# A Minibinder for Phosphopantetheine Adenylyltransferase

The target is phosphopantetheine adenylyltransferase, an enzyme of coenzyme A biosynthesis, from a Chloroflexota bacterium.

Target sequence: MKMVVAMYPGRFDPVTNGHLDIVDRASKIFDHLIIGIAAGDVKTNLFSAEERAELFKKSTAQYDNISVEIFDGLTIDTARNLNVNVLIRGLRAVTDFTTEFDMALMNRDMEQEIESIFFITDLGNLFLSASRVRELASYGVNVDQYVPDIVSKELTKKFNS

Starting 70-residue binder: MSEEEFKELVEYLKEKAKEKGKVPPVEITDEKGRPSLVLLVAPKDEELKEKLEKVKSYEELKKVLEEYYN

In silico complex, binder last:
């Protein structure tokens, strides 16, 4: 029996409760969910790719069908190489939709067998972004309500070091 | 989110999908009773598209995808 494998790609700098809400939803639909950590430019990320992957792993340890992979290059190439059937995208705000939709169409044009599915997090997390969390933490604002405890502690360490 | 706020978001996304000439988003409720939106980008397979438009639960979505990929 062929497994249906999904991939949830992103920077996750860091993982937020909004991301984890989408993970919870997707984990119930797919046989396996790969979290794809986009390595990106080290200078533009607060956490290294390894730190982001570790935080995500610890934040999803309760799931038995999730793995975390760090990747470089095009998301669609990684998805093809990992035999992914479905790309998962999260929608935070309605203003993101057009951009996300256009990117999904481009990915579909490159790999016609890989479909994109968008999930919406709970409304309380809808306007939550990792960049907003990083900004709040940089000013010393408590972010416990927006991220897992381990992430909140690591954000504090990053800005106190 | 409230059911009313979710329905407003769904209607907005349906309009945007129409502007792109693509499959409208499908509303489903997750196992915790939370409203959830699944937007499926323009599958070329018309049978898959028609099945996805009728999905109302995570279990139905899973079955449709399993049938398609197996």
């Amino acid at each position: 029996m062929k497994m249906v494998v999904a991939m949830y790609p992103g920077r996750f700098d860091p993982v937020t409760n909004g991301h984890l809400d989408i993970v919870d939803r997707a984990s119930k639909i797919f046989d396996h969910l790969i979290i794809g950590i986009a390595a990106g430019d080290v200078k533009t990320n607060l956490f290294s790719a390894e730190e982001r992957a570790e935080l995500f792993k610890k934040s999803t340890a309760q799931y038995d069908n999730i793995s975390v992979e760090i990747f470089d290059g095009l998301t669609i190439d990684t998805a093809r190489n990992l035999n992914v059937n479905v790309l998962i995208r999260g929608l935070r705000a309605v203003t993101d939709f057009t951009t996300e939709f256009d990117m999904a169409l481009m990915n579909r044009d490159m790999e016609q067998e890989i479909e994109s599915i968008f999930f919406i997090t709970d409304l309380g997390n809808l306007f939550l972004s990792a960049s907003r969390v990083r900004e709040l933490a940089s000013y010393g604002v408590n972010v416990d309500q927006y991220v897992p405890d381990i992430v909140s502690k690591e954000l504090t360490k990053k800005f106190n070091s | 989110m409230s059911e009313e706020e979710f329905k407003e978001l769904v209607e907005y996304l349906k309009e945007k999908a129409k502007e792109k000439g693509k499959v409208p988003p499908v509303e489903i409720t997750d196992e915790k009773g939370r409203p959830s939106l699944v937007l499926l980008v323009a599958p070329k397979d018309e049978e898959l598209k028609e099945k996805l438009e009728k999905v109302k639960s995570y279990e139905e979505l899973k079955k449709v995808l399993e049938e398609y990929y197996n």

The site centres on a target strand, Glu115 to Ile120, flanked by helices carrying Arg25 and Ile29 on one side and Phe97 and Phe101 on the other. The structures and binding effects described here, however plausible, are computed rather than measured. Every substitution is in the binder, and each design is built on and compared with the incumbent, the best so far.

## Lys20→Phe, Tyr58→Leu, Asn70→Gln

These substitutions are predicted to be detrimental to binding. No reliable pose emerges, so only the original contacts offer clues: Lys20 pairs with target Asp102, which phenylalanine cannot do, while Tyr58 rests on target Arg25 and Ile29.

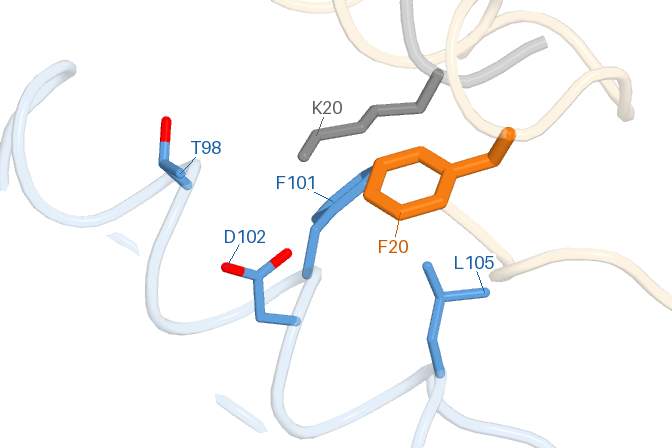
Lys20→Phe near target Phe101 and Asp102, with the old side chain gray, the new one orange and target residues blue. Each close-up shows one of several predicted models, with close polar atoms joined by dashes; a bond that most other predictions lack is treated as absent in the text.

## Ser2→Thr, Lys62→Asn, Glu66→Gln

This variant's predicted affinity is lower than the incumbent's, and its placement is uncertain. Removing Glu66's charge near target Asp31 looks helpful, but asparagine may be too short to replace Lys62 against target Ile29.

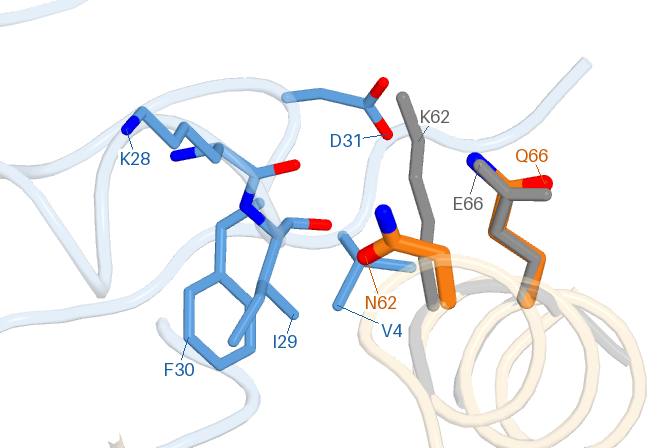
Lys62→Asn and Glu66→Gln overlaid on the earlier pose, near target Val4, Ile29 and Asp31.

## Lys32→Asn, Ala42→Asp, Lys44→Asn

The prediction flags an affinity loss, with no dependable pose. The asparagines give up Lys32's salt bridge to target Asp24 and may lack Lys44's reach toward target Arg108 and Gln112.

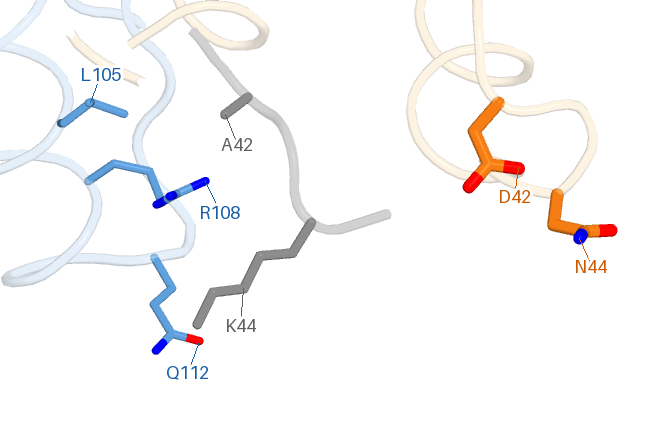
Lys44→Asn and Ala42→Asp overlaid on the earlier pose, near target Arg108 and Gln112.

## Glu5→Asp, Leu13→His, Asp30→Glu

The modelled complex binds less tightly, and its geometry is unresolved. Histidine brings polarity where Leu13 meets target Phe97, and glutamate lengthens the acid that pairs with target Arg25. Either could matter.

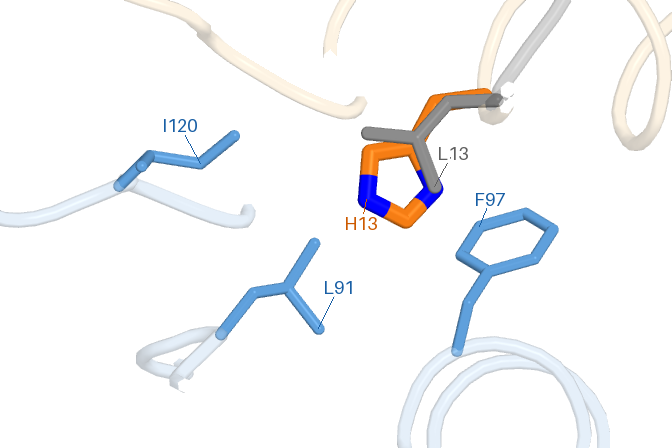
Leu13→His overlaid on the earlier pose, near target Phe97 and Ile120.

## Ser36→Trp, Val38→Ile

Given this pair, the binder is expected to bind worse. Ser36 hydrogen-bonds to target Arg25, and Val38 lies against target Ile117 and Phe119. Both positions grow, but without a trustworthy pose the cause remains open.

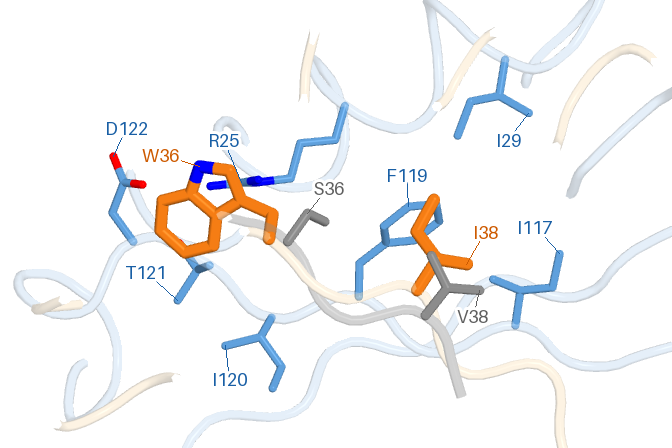
Ser36→Trp and Val38→Ile overlaid on the earlier pose, near target Arg25, Ile117 and Phe119.

## Lys22→Asn, Val38→Ile, Tyr69→Phe

The model says this combination greatly strengthens the interface, and it becomes the incumbent. Phe69 forfeits tyrosine's hydrogen bonds to the target backbone but adds target Val86 and Glu115 to its contacts with Val4 and Asn85, suggesting that a plain ring suits this spot. Asn22 retains only target Phe101, and Ile38 only Phe119. Elsewhere, binder Val41 gains a backbone hydrogen bond to target Arg108. No single substitution can claim the credit.

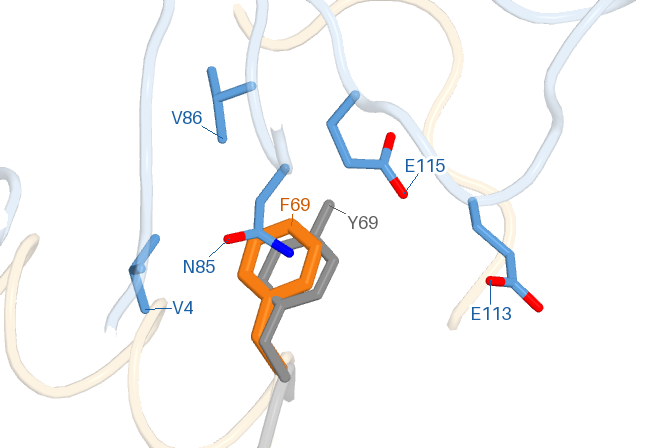
Tyr69→Phe among target Val4, Asn85, Val86 and Glu115.

## Phe6→Tyr, Tyr58→Glu

Applied to the new incumbent, these are predicted to be strongly detrimental. Position 6 moves from target Thr121 and Asp122 to Leu123. Glu58 keeps target Ile29 but loses tyrosine's contacts with Arg25 and Lys28. Binder Val41's bond to target Arg108 also disappears.

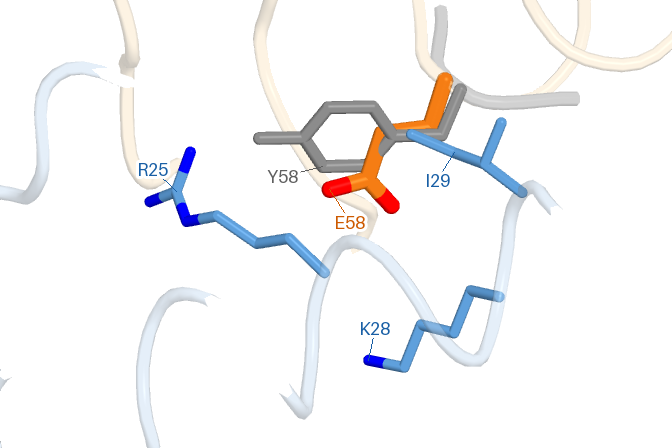
Tyr58→Glu beside target Arg25, Lys28 and Ile29.

## Ala42→Arg, Lys62→Ile, Asn70→Gln

Computed affinity is far lower, and no convincing pose forms. Isoleucine cannot keep the salt bridge that Lys62 makes with target Asp31 in the incumbent, and Arg42 may be repelled by target Arg108.

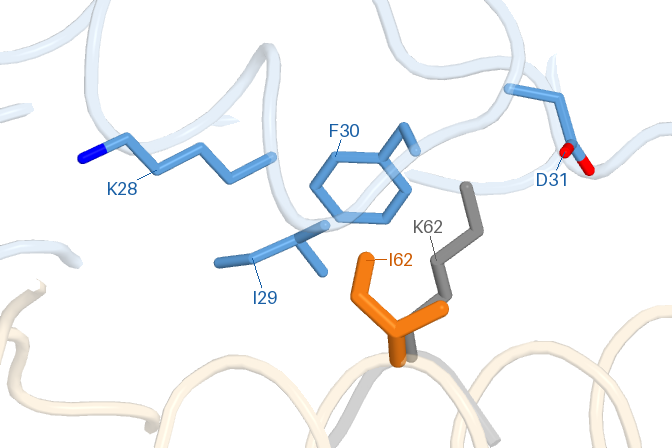
Lys62→Ile overlaid on the earlier pose, near target Ile29 and Asp31.

## Leu13→Lys, Asn22→Asp, Pro43→His

A large affinity loss is forecast. His43 gains a hydrogen bond to target Arg108, but binder Ala42 loses its own. Lys13 lets go of target Ile120, and Asp22 only grazes target Phe101. Charges seem poorly suited to this nonpolar patch.

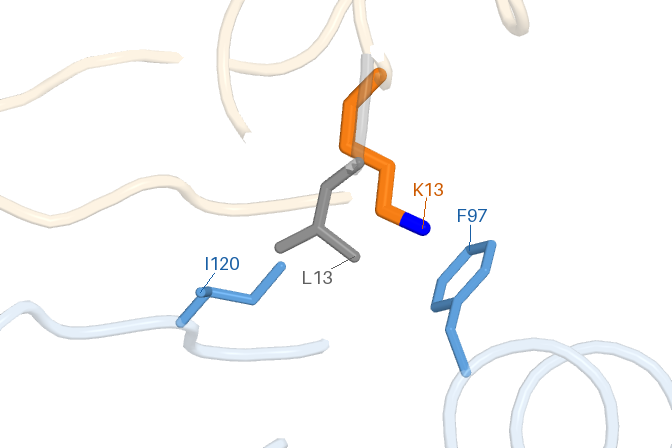
Leu13→Lys beside target Phe97 and Ile120.

## Leu13→Ile, Leu65→Ala, Phe69→Leu

This complex is predicted to be much less tight, with no settled pose. The smaller residues at 65 and 69 probably cover target Phe30 and Val4 less fully, while isoleucine changes the shape offered to target Phe97.

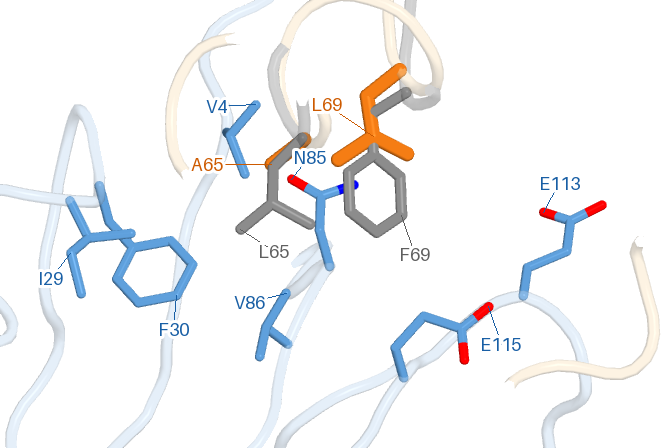
Phe69→Leu and Leu65→Ala overlaid on the earlier pose, near target Val4, Phe30 and Val86.

## Ser36→Trp, Tyr58→Glu

With these two, the binder is expected to bind far better, and this design becomes the incumbent. Where serine scarcely reached the target, Trp36 spreads across Arg25, Ile29, Phe119 and Thr121. Glu58 and binder Asp30 both form salt bridges with target Arg25, and binder Tyr12 and Leu13 reach target Ala93.

Each substitution appeared earlier in a losing design. Plausibly they cooperate: shrinking position 58 leaves room for tryptophan, which replaces the lost aromatic packing.

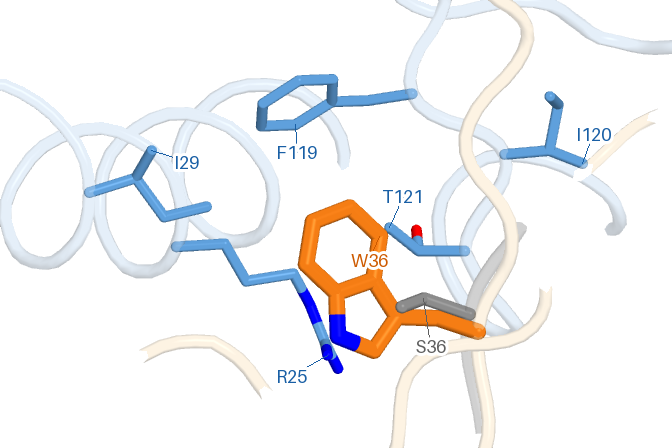
Ser36→Trp among target Arg25, Ile29, Phe119 and Thr121.

## Leu39→Ile, Glu58→Leu

In the model, this pair weakens the interface markedly. Ile39 preserves leucine's contacts, including backbone pairing with target Phe118. Leu58 touches target Lys28 and Ile29 but gives up the salt bridge to Arg25, the more evident cost. Contact with target Ala93 also goes.

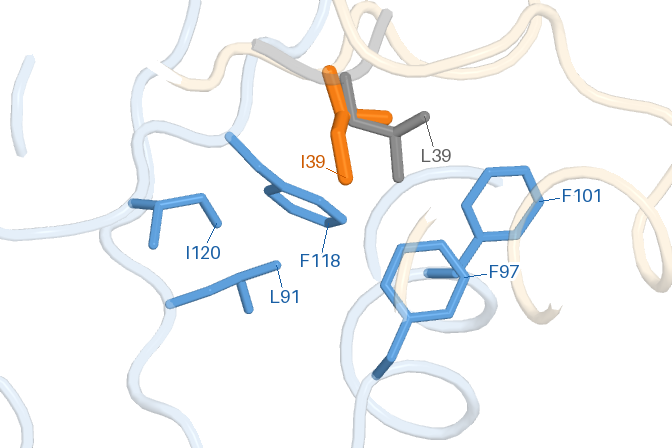
Leu39→Ile near target Phe97 and Phe118.

## Glu31→Ser, Leu48→Ser

The two serines are predicted to be very detrimental. Both appear too short: position 31 loses its salt bridge to target Lys28, and position 48 no longer rests against target Glu115.

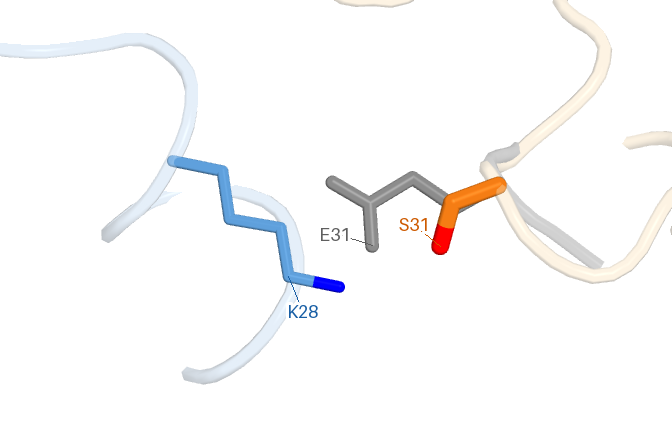
Glu31→Ser beside target Lys28.

## Lys16→Tyr, Glu31→Gln, Ala42→Gln

Modelled affinity falls well below the incumbent's. Tyr16 extends from target Phe97 to Thr98 and Phe101, and Gln42 adds target Leu105, yet neutral Gln31 cannot ion-pair with target Lys28. That loss, shared with the Ser31 design, may outweigh the extra packing.

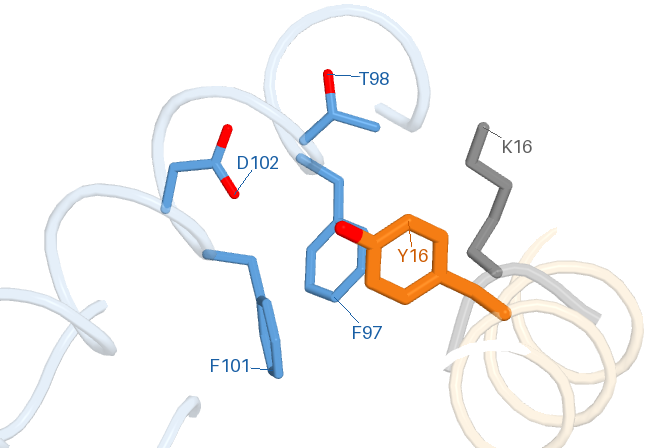
Lys16→Tyr near target Phe97, Thr98 and Phe101.

## Ala17→Val, Lys20→Phe

The prediction signals a steep affinity loss and cannot place the binder reliably. Phenylalanine again removes the charge that pairs with target Asp102, and valine may crowd the helix beside target Phe97.

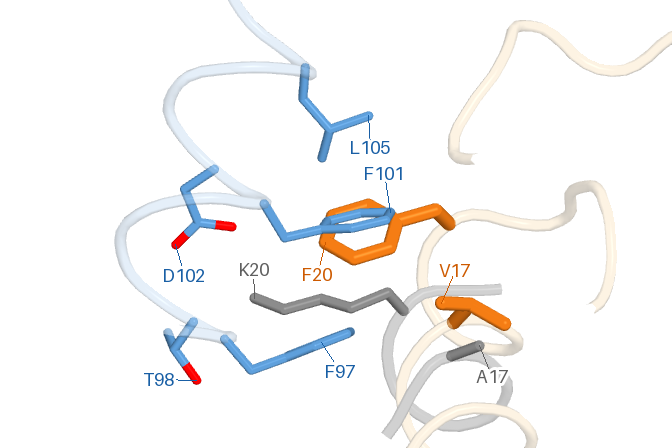
Lys20→Phe and Ala17→Val overlaid on the earlier pose, near target Phe97, Phe101 and Asp102.

## Asp30→Lys, Leu40→Phe

The computed complex binds far less tightly and adopts a different pose. Lys30 reverses the charge that paired with target Arg25 and finds no steady partner. Phe40 reaches beyond target Ile117 to Ile29 and Phe119 and pairs with the backbone of Phe118 and Ile120, suggesting that the binder strand has slipped.

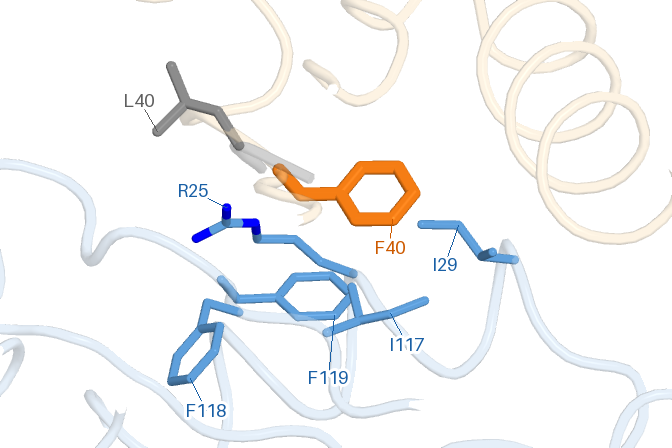
Leu40→Phe near target Ile29, Ile117 and Phe119, with the old binder overlaid on the new pose.

## Leu13→Tyr, Asp30→Glu

So altered, the binder is expected to bind much worse. The pose shifts: Tyr13 hydrogen-bonds to the backbone of target Arg92 but leaves Ala93, and binder Tyr12 loses target Ala93 and Val94. Glu30 keeps the negative charge yet misses target Arg25, so length may matter too.

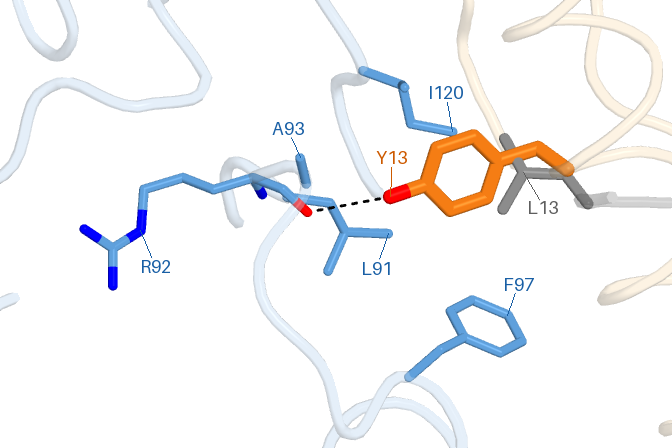
Leu13→Tyr near target Arg92, Phe97 and Ile120.

## What the target asks of a binder

The best design carries Lys22→Asn, Ser36→Trp, Val38→Ile, Tyr58→Glu and Tyr69→Phe. Its predicted interface is confident, and it is computed to bind far better than the start.

Final sequence: MSEEEFKELVEYLKEKAKEKGNVPPVEITDEKGRPWLILLVAPKDEELKEKLEKVKSEEELKKVLEEYFN

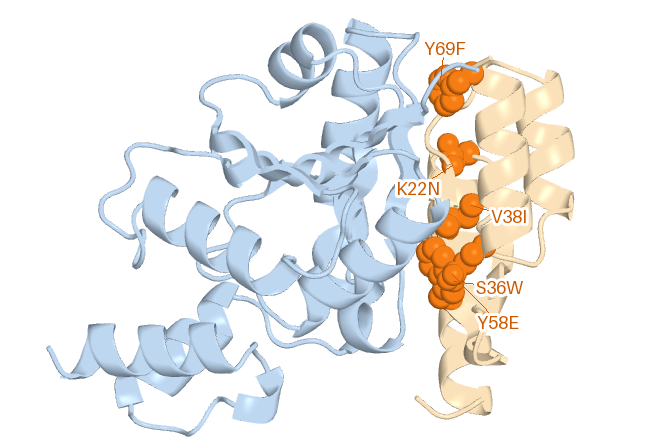
The final complex, with the target pale blue, the binder pale orange and the changed side chains as orange spheres.

The predictions favor a binder strand whose Leu37, Leu39 and Val41 pair with the backbone of target Ile120, Phe118 and Ser116, while aliphatic residues at 38 and 40 cover target Ile117 and Phe119. Around it they favor hydrophobic packing: Leu13 on target Phe97, Leu65 on Phe30, Phe69 on Val4 and Val86, and Trp36 across Arg25 and Ile29, the tryptophan accompanied by Glu58.

At the rim they favor complementary charges: binder Asp30 and Glu58 for target Arg25, Glu31 for Lys28, Lys20 for Asp102 and Lys62 for Asp31. They disfavor removing these charges, shrinking the hydrophobic anchors or replacing Leu13, and extra contacts alone do not ensure a gain. Because every design combines substitutions, these preferences are inferences about residues acting together.